Reshaping a nanobody interface against an Asp23/Gls24 family protein

The starting design was a 120-residue nanobody set against a helix, a loop and a strand of an Asp23/Gls24 family envelope stress response protein from Beutenbergia cavernae. All structures and binding changes described here were computed by a prediction model, and none was measured.

Target sequence: MPSPASRGRLVVTERALGKVVRHVLRDAPGVATSHAPRVACDIAGDRARIDVDVAIEWPRPAVEVCQAVVDALRSRLPREAGLQPDHIELTVVDVVAPAATATRRVE

Starting nanobody sequence: QVQLQESGGGSVQAGGSLRLSCVASGSISSINVVDWYRQAPGKQRELVAGITRDGETKYGDFVKGRFTISRDNAKNTVYLQMDSLKPEDTAVYYCAAILLSDDGFTYFYWGHGTQVTVSS

Predicted structure:
């Protein structure tokens, strides 16, 4: 049985939070999808600390890309997970040329 | 709080040099990425150069050895050294930066731009 203190937080695991973060990164224009992002998440009560390493596609403006990521996290986490992201550290670890768009053929 | 300031623009003759600076101040733990962009009237903004936390650099194709981006972490400053300037380099130059403050928050800044004018 959940404790009274945790009743409204049934969706909150660090693994589930990590999946939300990775989804945001995958959907963000300019984040290199050829690199698996490093994501570390800690949850304390209703607060979340998020540490993310990403690669950015050249020549995208890294600041715009990363700001959009942080804005998406701040918008989605309270609504989707009931968490306040009171610490978001986002580090650009590489700037890469865009991979040629591969057409995935599943035939 | 954390602030970012551009400087170093001005007017020069073709073949001259300018050094642009992008200086971060406040409670700064580190500069992560700095990009320099330029935009001439009626043209799209184009990426000039970028430098990562670890000092890796990238340049737009048009730069071809004429510009050098560098960083001085002790001063929380990123420079764009522009040599062999051409009239085609006339534009407003912007820095954009990702900064990590001492409190562990990531901050995003866009500069207001500094004018570079190259006369033939």
């Amino acid at each position: 049985m959940p404790s009274p203190a945790s009743r409204g937080r049934l969706v909150v695991t660090e693994r589930a939070l990590g999946k939300v973060v990775r989804h945001v990164l995958r959907d963000a224009p300019g984040v290199a999808t050829s690199h698996a992002p490093r994501v570390a998440c800690d949850i304390a009560g209703d607060r979340a600390r998020i540490d993310v390493d990403v690669a950015i596609e050249w020549p995208r403006p890294a600041v715009e890309v990363c700001q959009a990521v942080v804005d998406a996290l701040r918008s989605r986490l309270p609504r989707e997970a009931g968490l306040q992201p009171d610490h978001i550290e986002l580090t650009v670890v590489d700037v890469v040329a865009p991979a040629a768009t591969a057409t995935r053929r599943v035939e | 709080q954390v602030q970012l300031q551009e400087s170093g623009g001005g007017s020069v003759q073709a073949g001259g040099s300018l050094r642009l600076s992008c200086v971060a101040s406040g409670s700064i733990s580190s500069i992560n990425v700095v990009d320099w962009y330029r935009q001439a009237p009626g043209k799209q903004r184009e990426l000039v150069a970028g430098i990562t936390r670890d000092g890796e650099t990238k340049y737009g194709d048009f730069v071809k050895g004429r510009f050098t981006i560098s960083r001085d972490n002790a001063k929380n400053t990123v420079y764009l050294q522009m040599d062999s300037l051409k009239p085609e380099d006339t534009a407003v130059y912007y820095c954009a930066a990702i900064l990590l403050s001492d409190d562990g928050f990531t901050y995003f800044y866009w500069g207001h731009g500094t004018q570079v004018t190259v006369s033939s």

Residues are numbered sequentially along each chain, without an antibody numbering scheme. The nanobody's A96, I98, F108 and W110 gathered around V63 on the target helix, and its Y37 and L47 met the target loop spanning W58 to P61. Nanobody N32, D35 and T106 formed hydrogen bonds to the target's backbone. Every swap below was made in the nanobody, and each mutant was built on and compared with the reference, the best design up to that point.

For the N32F+F108M mutant, binding probably deteriorated sharply. In CDR1, N32 had touched target T91 and hydrogen-bonded to the V92 backbone, while F108 in CDR3 had covered target V63, C66, Q67 and V70. The mutant could not be placed reliably. Losing either the polar amide or the flat ring might have been responsible.

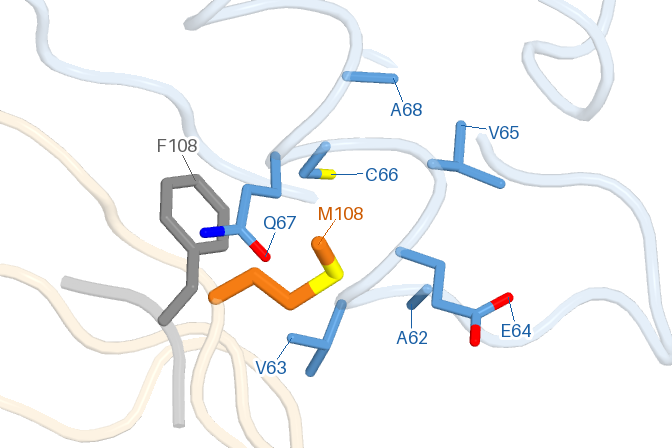
F108M is laid onto the earlier pose near target V63, C66 and Q67, with the old side chain gray, the new one orange and target residues blue. Here and below, any dashes link polar atoms that lie close in one sampled model; the discussion ignores those that don't recur across predictions.

N32S likely brought no change in binding. Serine gave up the packing against target T91 but kept the hydrogen bond to the V92 backbone, suggesting that a small polar residue was enough here. The reference stayed as it was.

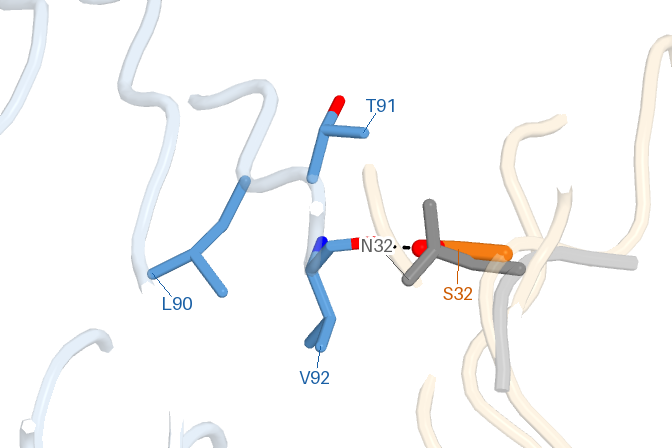
N32S is shown beside target L90, T91 and V92.

With A97L+L100D in CDR3, the nanobody was predicted to bind far less readily. A97 had only grazed target V63 and L100 had no lasting contact, so lost contacts explain little. No dependable pose emerged. Leucine may have crowded the base of the loop, or aspartate may have been repelled by target E89.

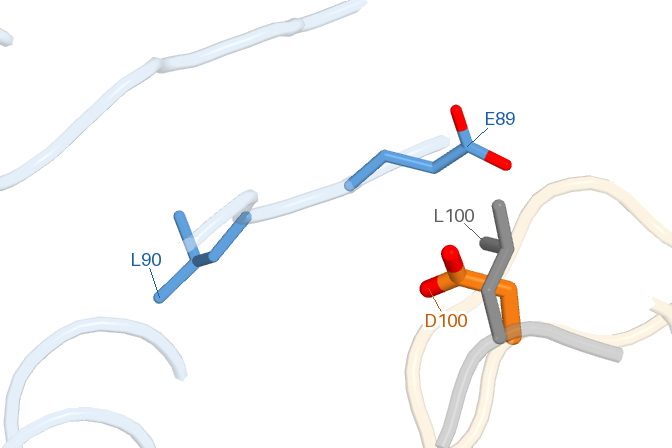
L100D is shown near target E89 and L90.

Carrying N32F+A96Y, the modelled complex appeared much less stable than the reference and had no well-defined arrangement. Phenylalanine again removed the amide beside target V92. Tyrosine put a large ring where A96, at the start of CDR3, had fitted against target V63. Either could have obstructed the approach.

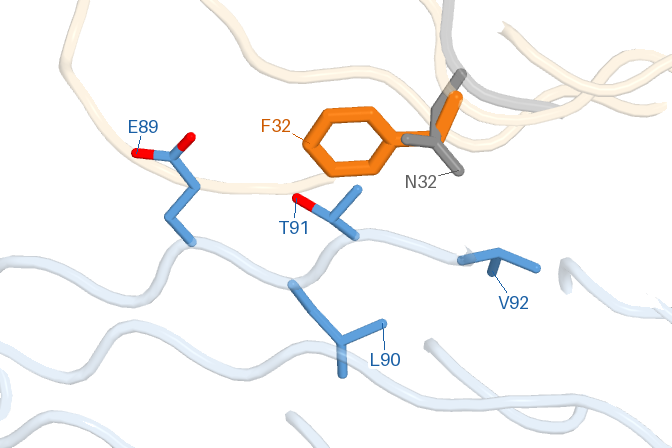
N32F is laid onto the earlier pose beside target residues E89 to V92.

The predicted effect of D35P on binding was a large reduction. This CDR1 aspartate had hydrogen-bonded to the backbone of target A62, and without it the pose became uncertain. Proline cannot make that side-chain bond and may also have distorted the nanobody's own strand.

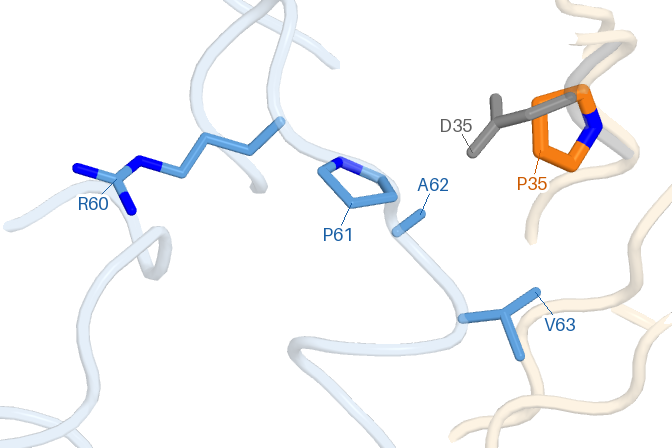
D35P is laid onto the earlier pose near target P61, A62 and V63.

R53S+G104T amounted to a predicted setback. R53 in CDR2 had merely brushed target T91, whereas G104 in CDR3 had made a backbone hydrogen bond to target H87. Such a bond does not in itself require glycine, and with no trustworthy pose for the mutant, the cause remained unclear.

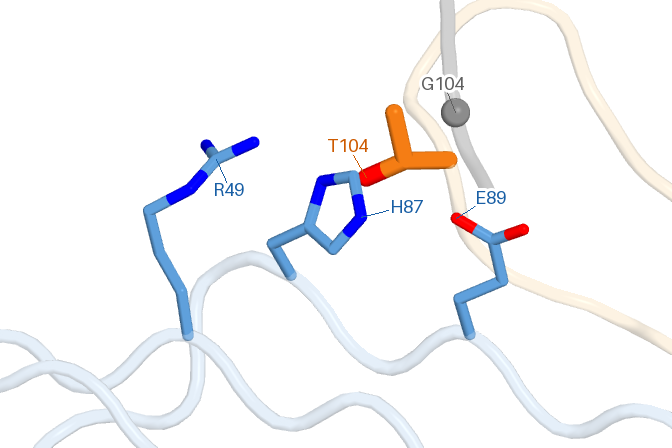
G104T is shown laid onto the earlier pose near target R49, H87 and E89.

For L100S+F108R, binding probably weakened greatly, and the model found no convincing placement. L100 had no regular partner, but F108 had lain on a largely nonpolar patch of the target helix. Burying a charged arginine there would plausibly be costly, although the pair did not isolate that swap.

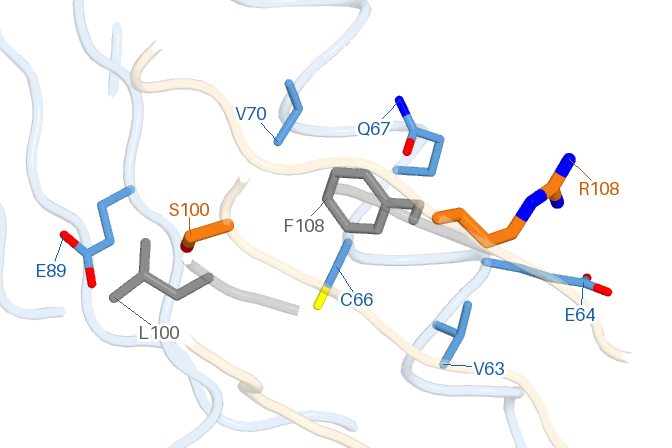
F108R and L100S are shown with target V63, C66, Q67, V70 and E89.

L100H likely gave better binding. Where leucine had made no sustained contact, histidine hydrogen-bonded to the backbone of target L90 and rested against T91. A ring with polar nitrogens seemed well suited to an exposed strand, since it could pack and bond at once. This mutant became the reference.

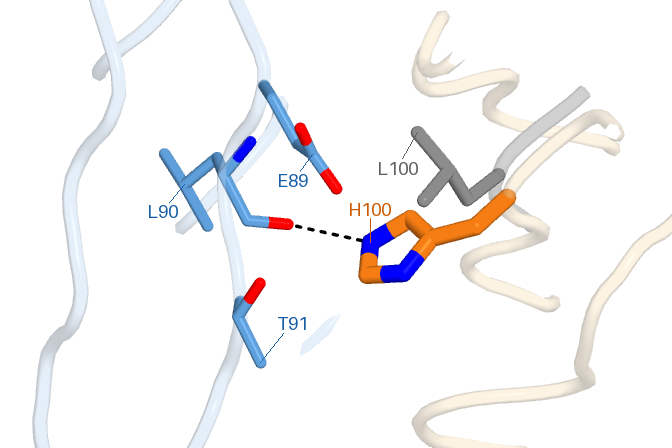
L100H is shown beside target E89, L90 and T91.

With N32H+Y59F, the nanobody was expected to bind less readily. Histidine preserved the contacts of N32 with target T91 and V92, and position 59 in CDR2 still only skimmed target W58. Elsewhere, nanobody T52 lost target V95 and nanobody W110 lost target E64. The cost may have come from these indirect changes, which could not be traced to either swap.

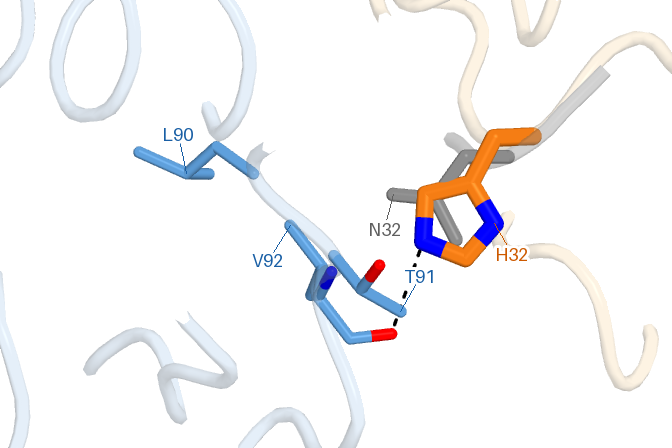
N32H is shown beside target L90, T91 and V92.

Carrying T106V+F108L, the predicted complex appeared far less stable than the reference, with no reliable pose. In CDR3, T106 had hydrogen-bonded to the backbone of target L90, and valine has a similar shape but no hydroxyl. Leucine kept position 108 nonpolar while offering the target helix less surface. Both losses may have contributed.

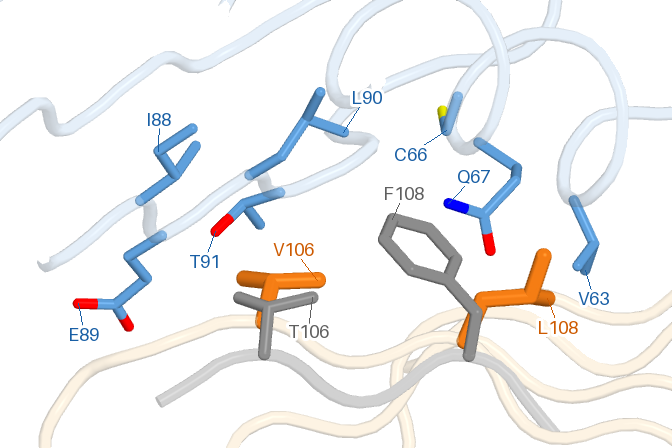
F108L and T106V are laid onto the earlier pose near target V63, C66, Q67 and L90.

The computed effect of H100S+T106V on binding was a steep reduction. Both original residues had hydrogen-bonded to the backbone of target L90. Now serine bonded to target E89 and valine leaned against it. Nanobody N32 picked up a bond to L90 but stopped packing against V92. The new contacts were apparently poor substitutes for the old grip on the strand.

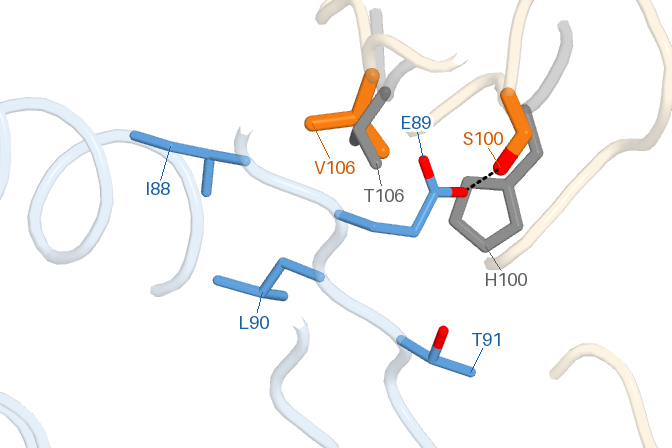
T106V and H100S are shown along target residues I88 to T91.

N32L was predicted to be a major setback, and it left the pose unresolved. Leucine is close to asparagine in size but cannot hydrogen-bond to the backbone of target V92 through its side chain. Together with the tolerated serine, this suggested that polarity mattered more than packing at position 32 in this pose.

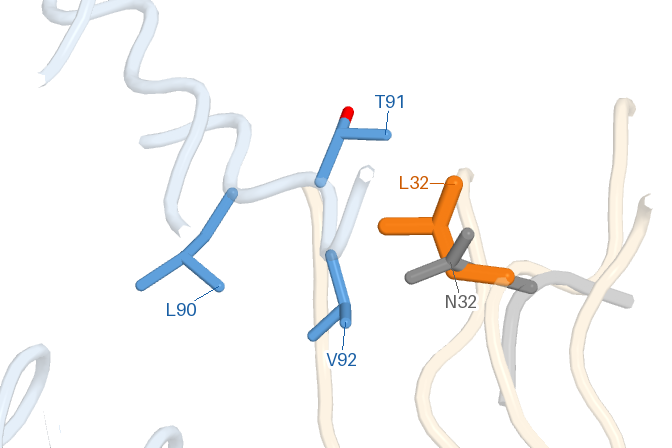
N32L is laid onto the earlier pose beside target L90, T91 and V92.

For V33W+K58Y, binding probably persisted unchanged. Tryptophan in CDR1 kept target A62 and V92 and also reached V95. Tyrosine in CDR2 stayed against target W58 and V95, adding hydrogen bonds to D94 and the V95 backbone. Nanobody T106 gained a bond to the target I88 backbone, but N32 and T52 lost their packing on target V92 and V95, respectively. Gains and losses may have cancelled, and the pair was not kept.

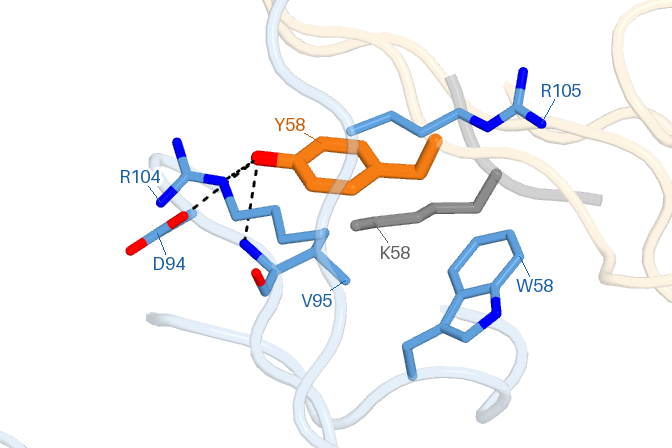
K58Y is shown near target W58, D94 and V95.

N32W+I98M likely made binding much worse. Tryptophan replaced the small amide at target V92, and flexible methionine replaced the branched CDR3 isoleucine that had touched target V63 and C66. No credible pose remained. The result matched the other nonpolar or bulky replacements of N32, so it said little about methionine.

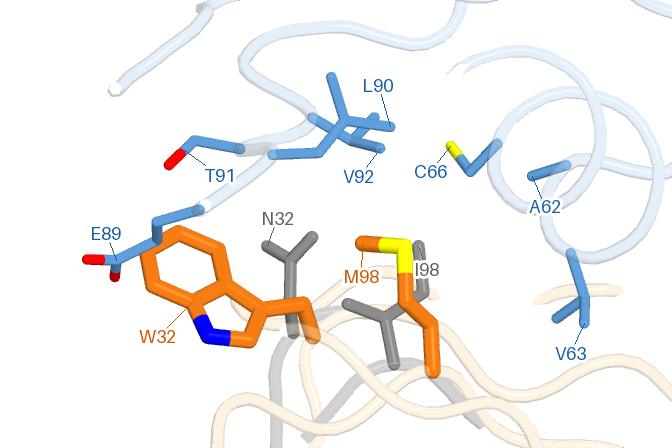
I98M and N32W are shown with target V63, C66, T91 and V92.

With T106A, the nanobody was predicted to bind far less readily and could not be positioned with confidence. Alanine removed the hydroxyl available to bond with the backbone of target L90. Since this swap stood alone, it suggested that the threonine side chain helped anchor this particular pose.

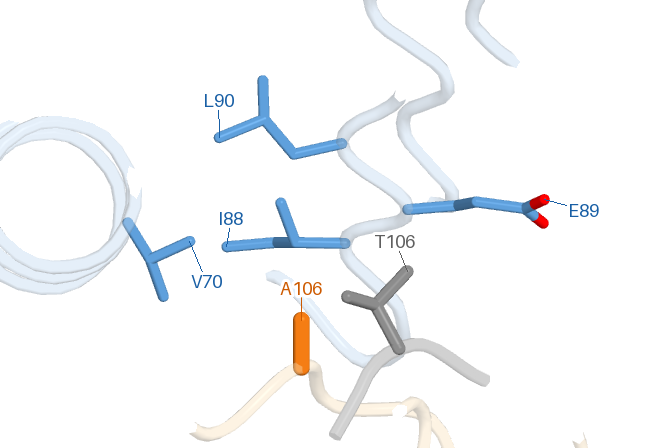
T106A is shown near target I88, E89 and L90.

Carrying D35I, the modelled complex appeared less stable than the reference. Aspartate had bonded to the backbone of target A62 and V63, whereas isoleucine found no lasting partner. New contacts from nanobody H100 to target E89, and from F105 to target R74 and D86, did not compensate. Backbone NH groups at the start of a helix often lack partners, which may explain why aspartate outperformed both isoleucine and proline.

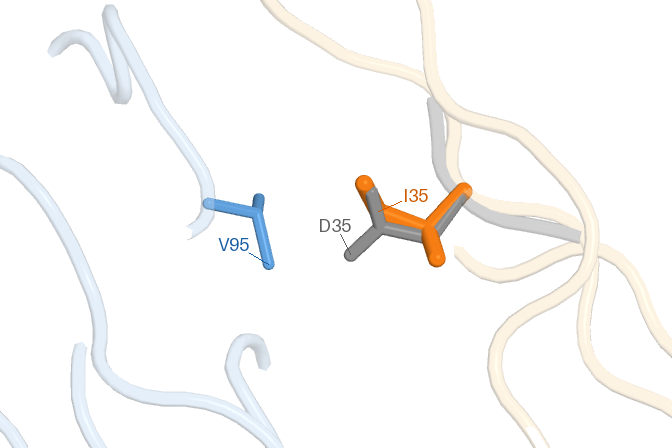
D35I is shown near target V95, with the old binder laid onto the new pose.

The predicted effect of E56K+G104L on binding was neutral. E56 in CDR2 had sat near the like-charged target D94, while lysine made a salt bridge with it and bonded to the V93 backbone. Leucine retained the backbone bond to target H87. Nanobody D35 and L47 gained packing around target P61, but N32, Y37 and T52 lost some of theirs. An attractive charge pair thus brought no evident net benefit, and the reference stood.

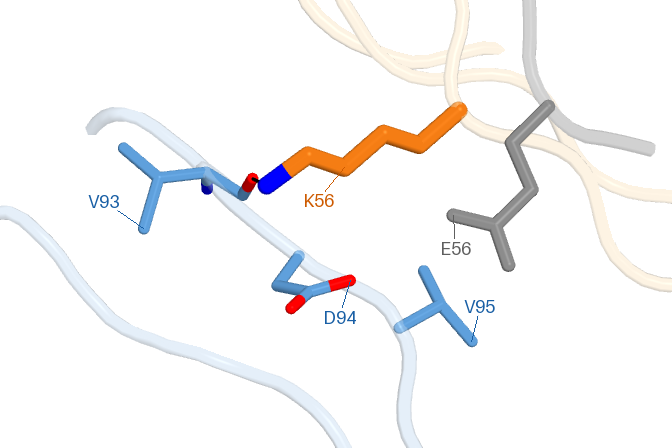
E56K is shown beside target V93, D94 and V95.

T52N+Y107H was a large predicted improvement, and the pose shifted. Position 52 in CDR2 moved from target V95 to W58. In CDR3, where Y107 had no regular partner, histidine packed against target E89 and hydrogen-bonded to it, a natural pairing of donor and carboxylate. Nanobody V33 gained target W58 and V95, and Y37 bonded to the target E64 backbone, while N32 let go of T91 and V92. The benefit may have come from the whole rearrangement, and neither swap could be credited alone. Both entered the reference.

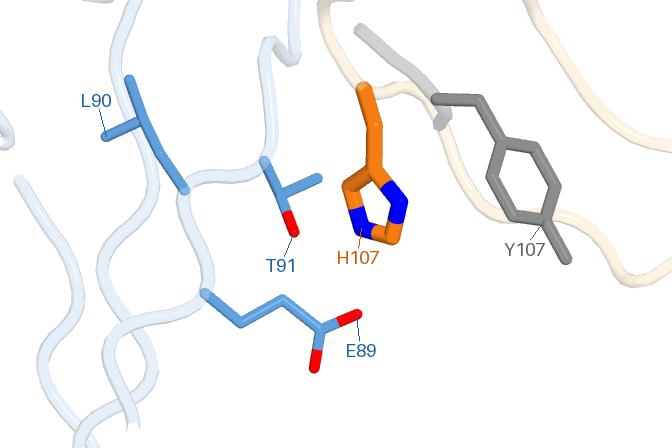
Y107H is shown near target E89, L90 and T91, with the old binder laid onto the new pose.

For E56S+T106A, binding probably improved, and both swaps were kept. Serine lay against target W58 as glutamate had. In the shifted pose, position 106 packed against target V92 and bonded to it backbone to backbone, which alanine could do as well as threonine. This probably explains why a previously damaging swap was now tolerated. The unchanged contacts did not account for the gain itself.

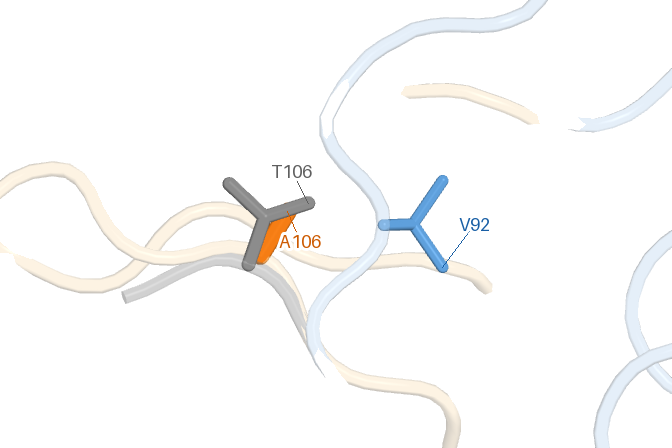
T106A is shown beside target V92.

This mutant was the best design overall, carrying T52N+E56S+L100H+T106A+Y107H. It had a confidently modelled interface and was predicted to bind far better than the starting nanobody.

Final nanobody sequence: QVQLQESGGGSVQAGGSLRLSCVASGSISSINVVDWYRQAPGKQRELVAGINRDGSTKYGDFVKGRFTISRDNAKNTVYLQMDSLKPEDTAVYYCAAILHSDDGFAHFYWGHGTQVTVSS

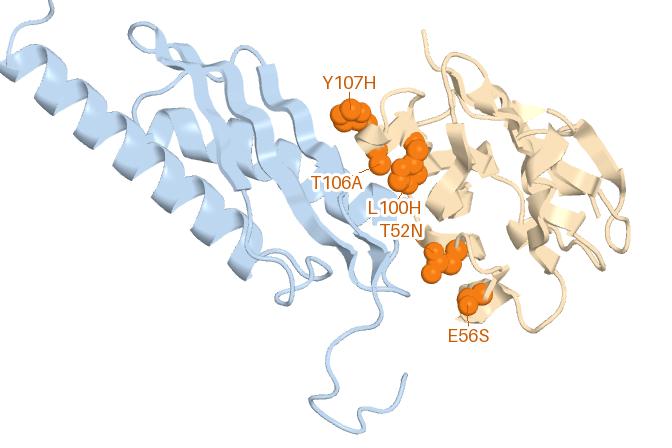
The final complex is shown with the target pale blue, the nanobody pale orange and the side chains that differ from the start as orange spheres.

The predictions favored a binder that engaged all three parts of the site. At the target helix, they favored nonpolar cover around V63 from nanobody A96, F108 and W110, with the F108 ring also reaching C66, Q67, V70 and L90, and a hydrogen-bond acceptor, D35, facing the backbone of A62 and V63. At the target loop, nanobody Y37 and L47 covered P61, while V33, N52, S56 and K58 surrounded W58. At the target strand, nanobody I98 and A106 met V92, the latter through its backbone as well, and H107 gave E89 a polar partner.

The predictions argued against proline or a nonpolar residue at nanobody position 35. Replacing F108 or enlarging A96 also looked unfavorable, although these were tested only in pairs. Polar side chains at 32 and 106 were favored while they bonded to the target strand, but those roles depended on the pose, and even H100 was no longer among the main contacts at the end. Overall, the predictions favored keeping the nonpolar patch covered and the target's exposed backbone paired, and rechecking each position whenever the binder moved.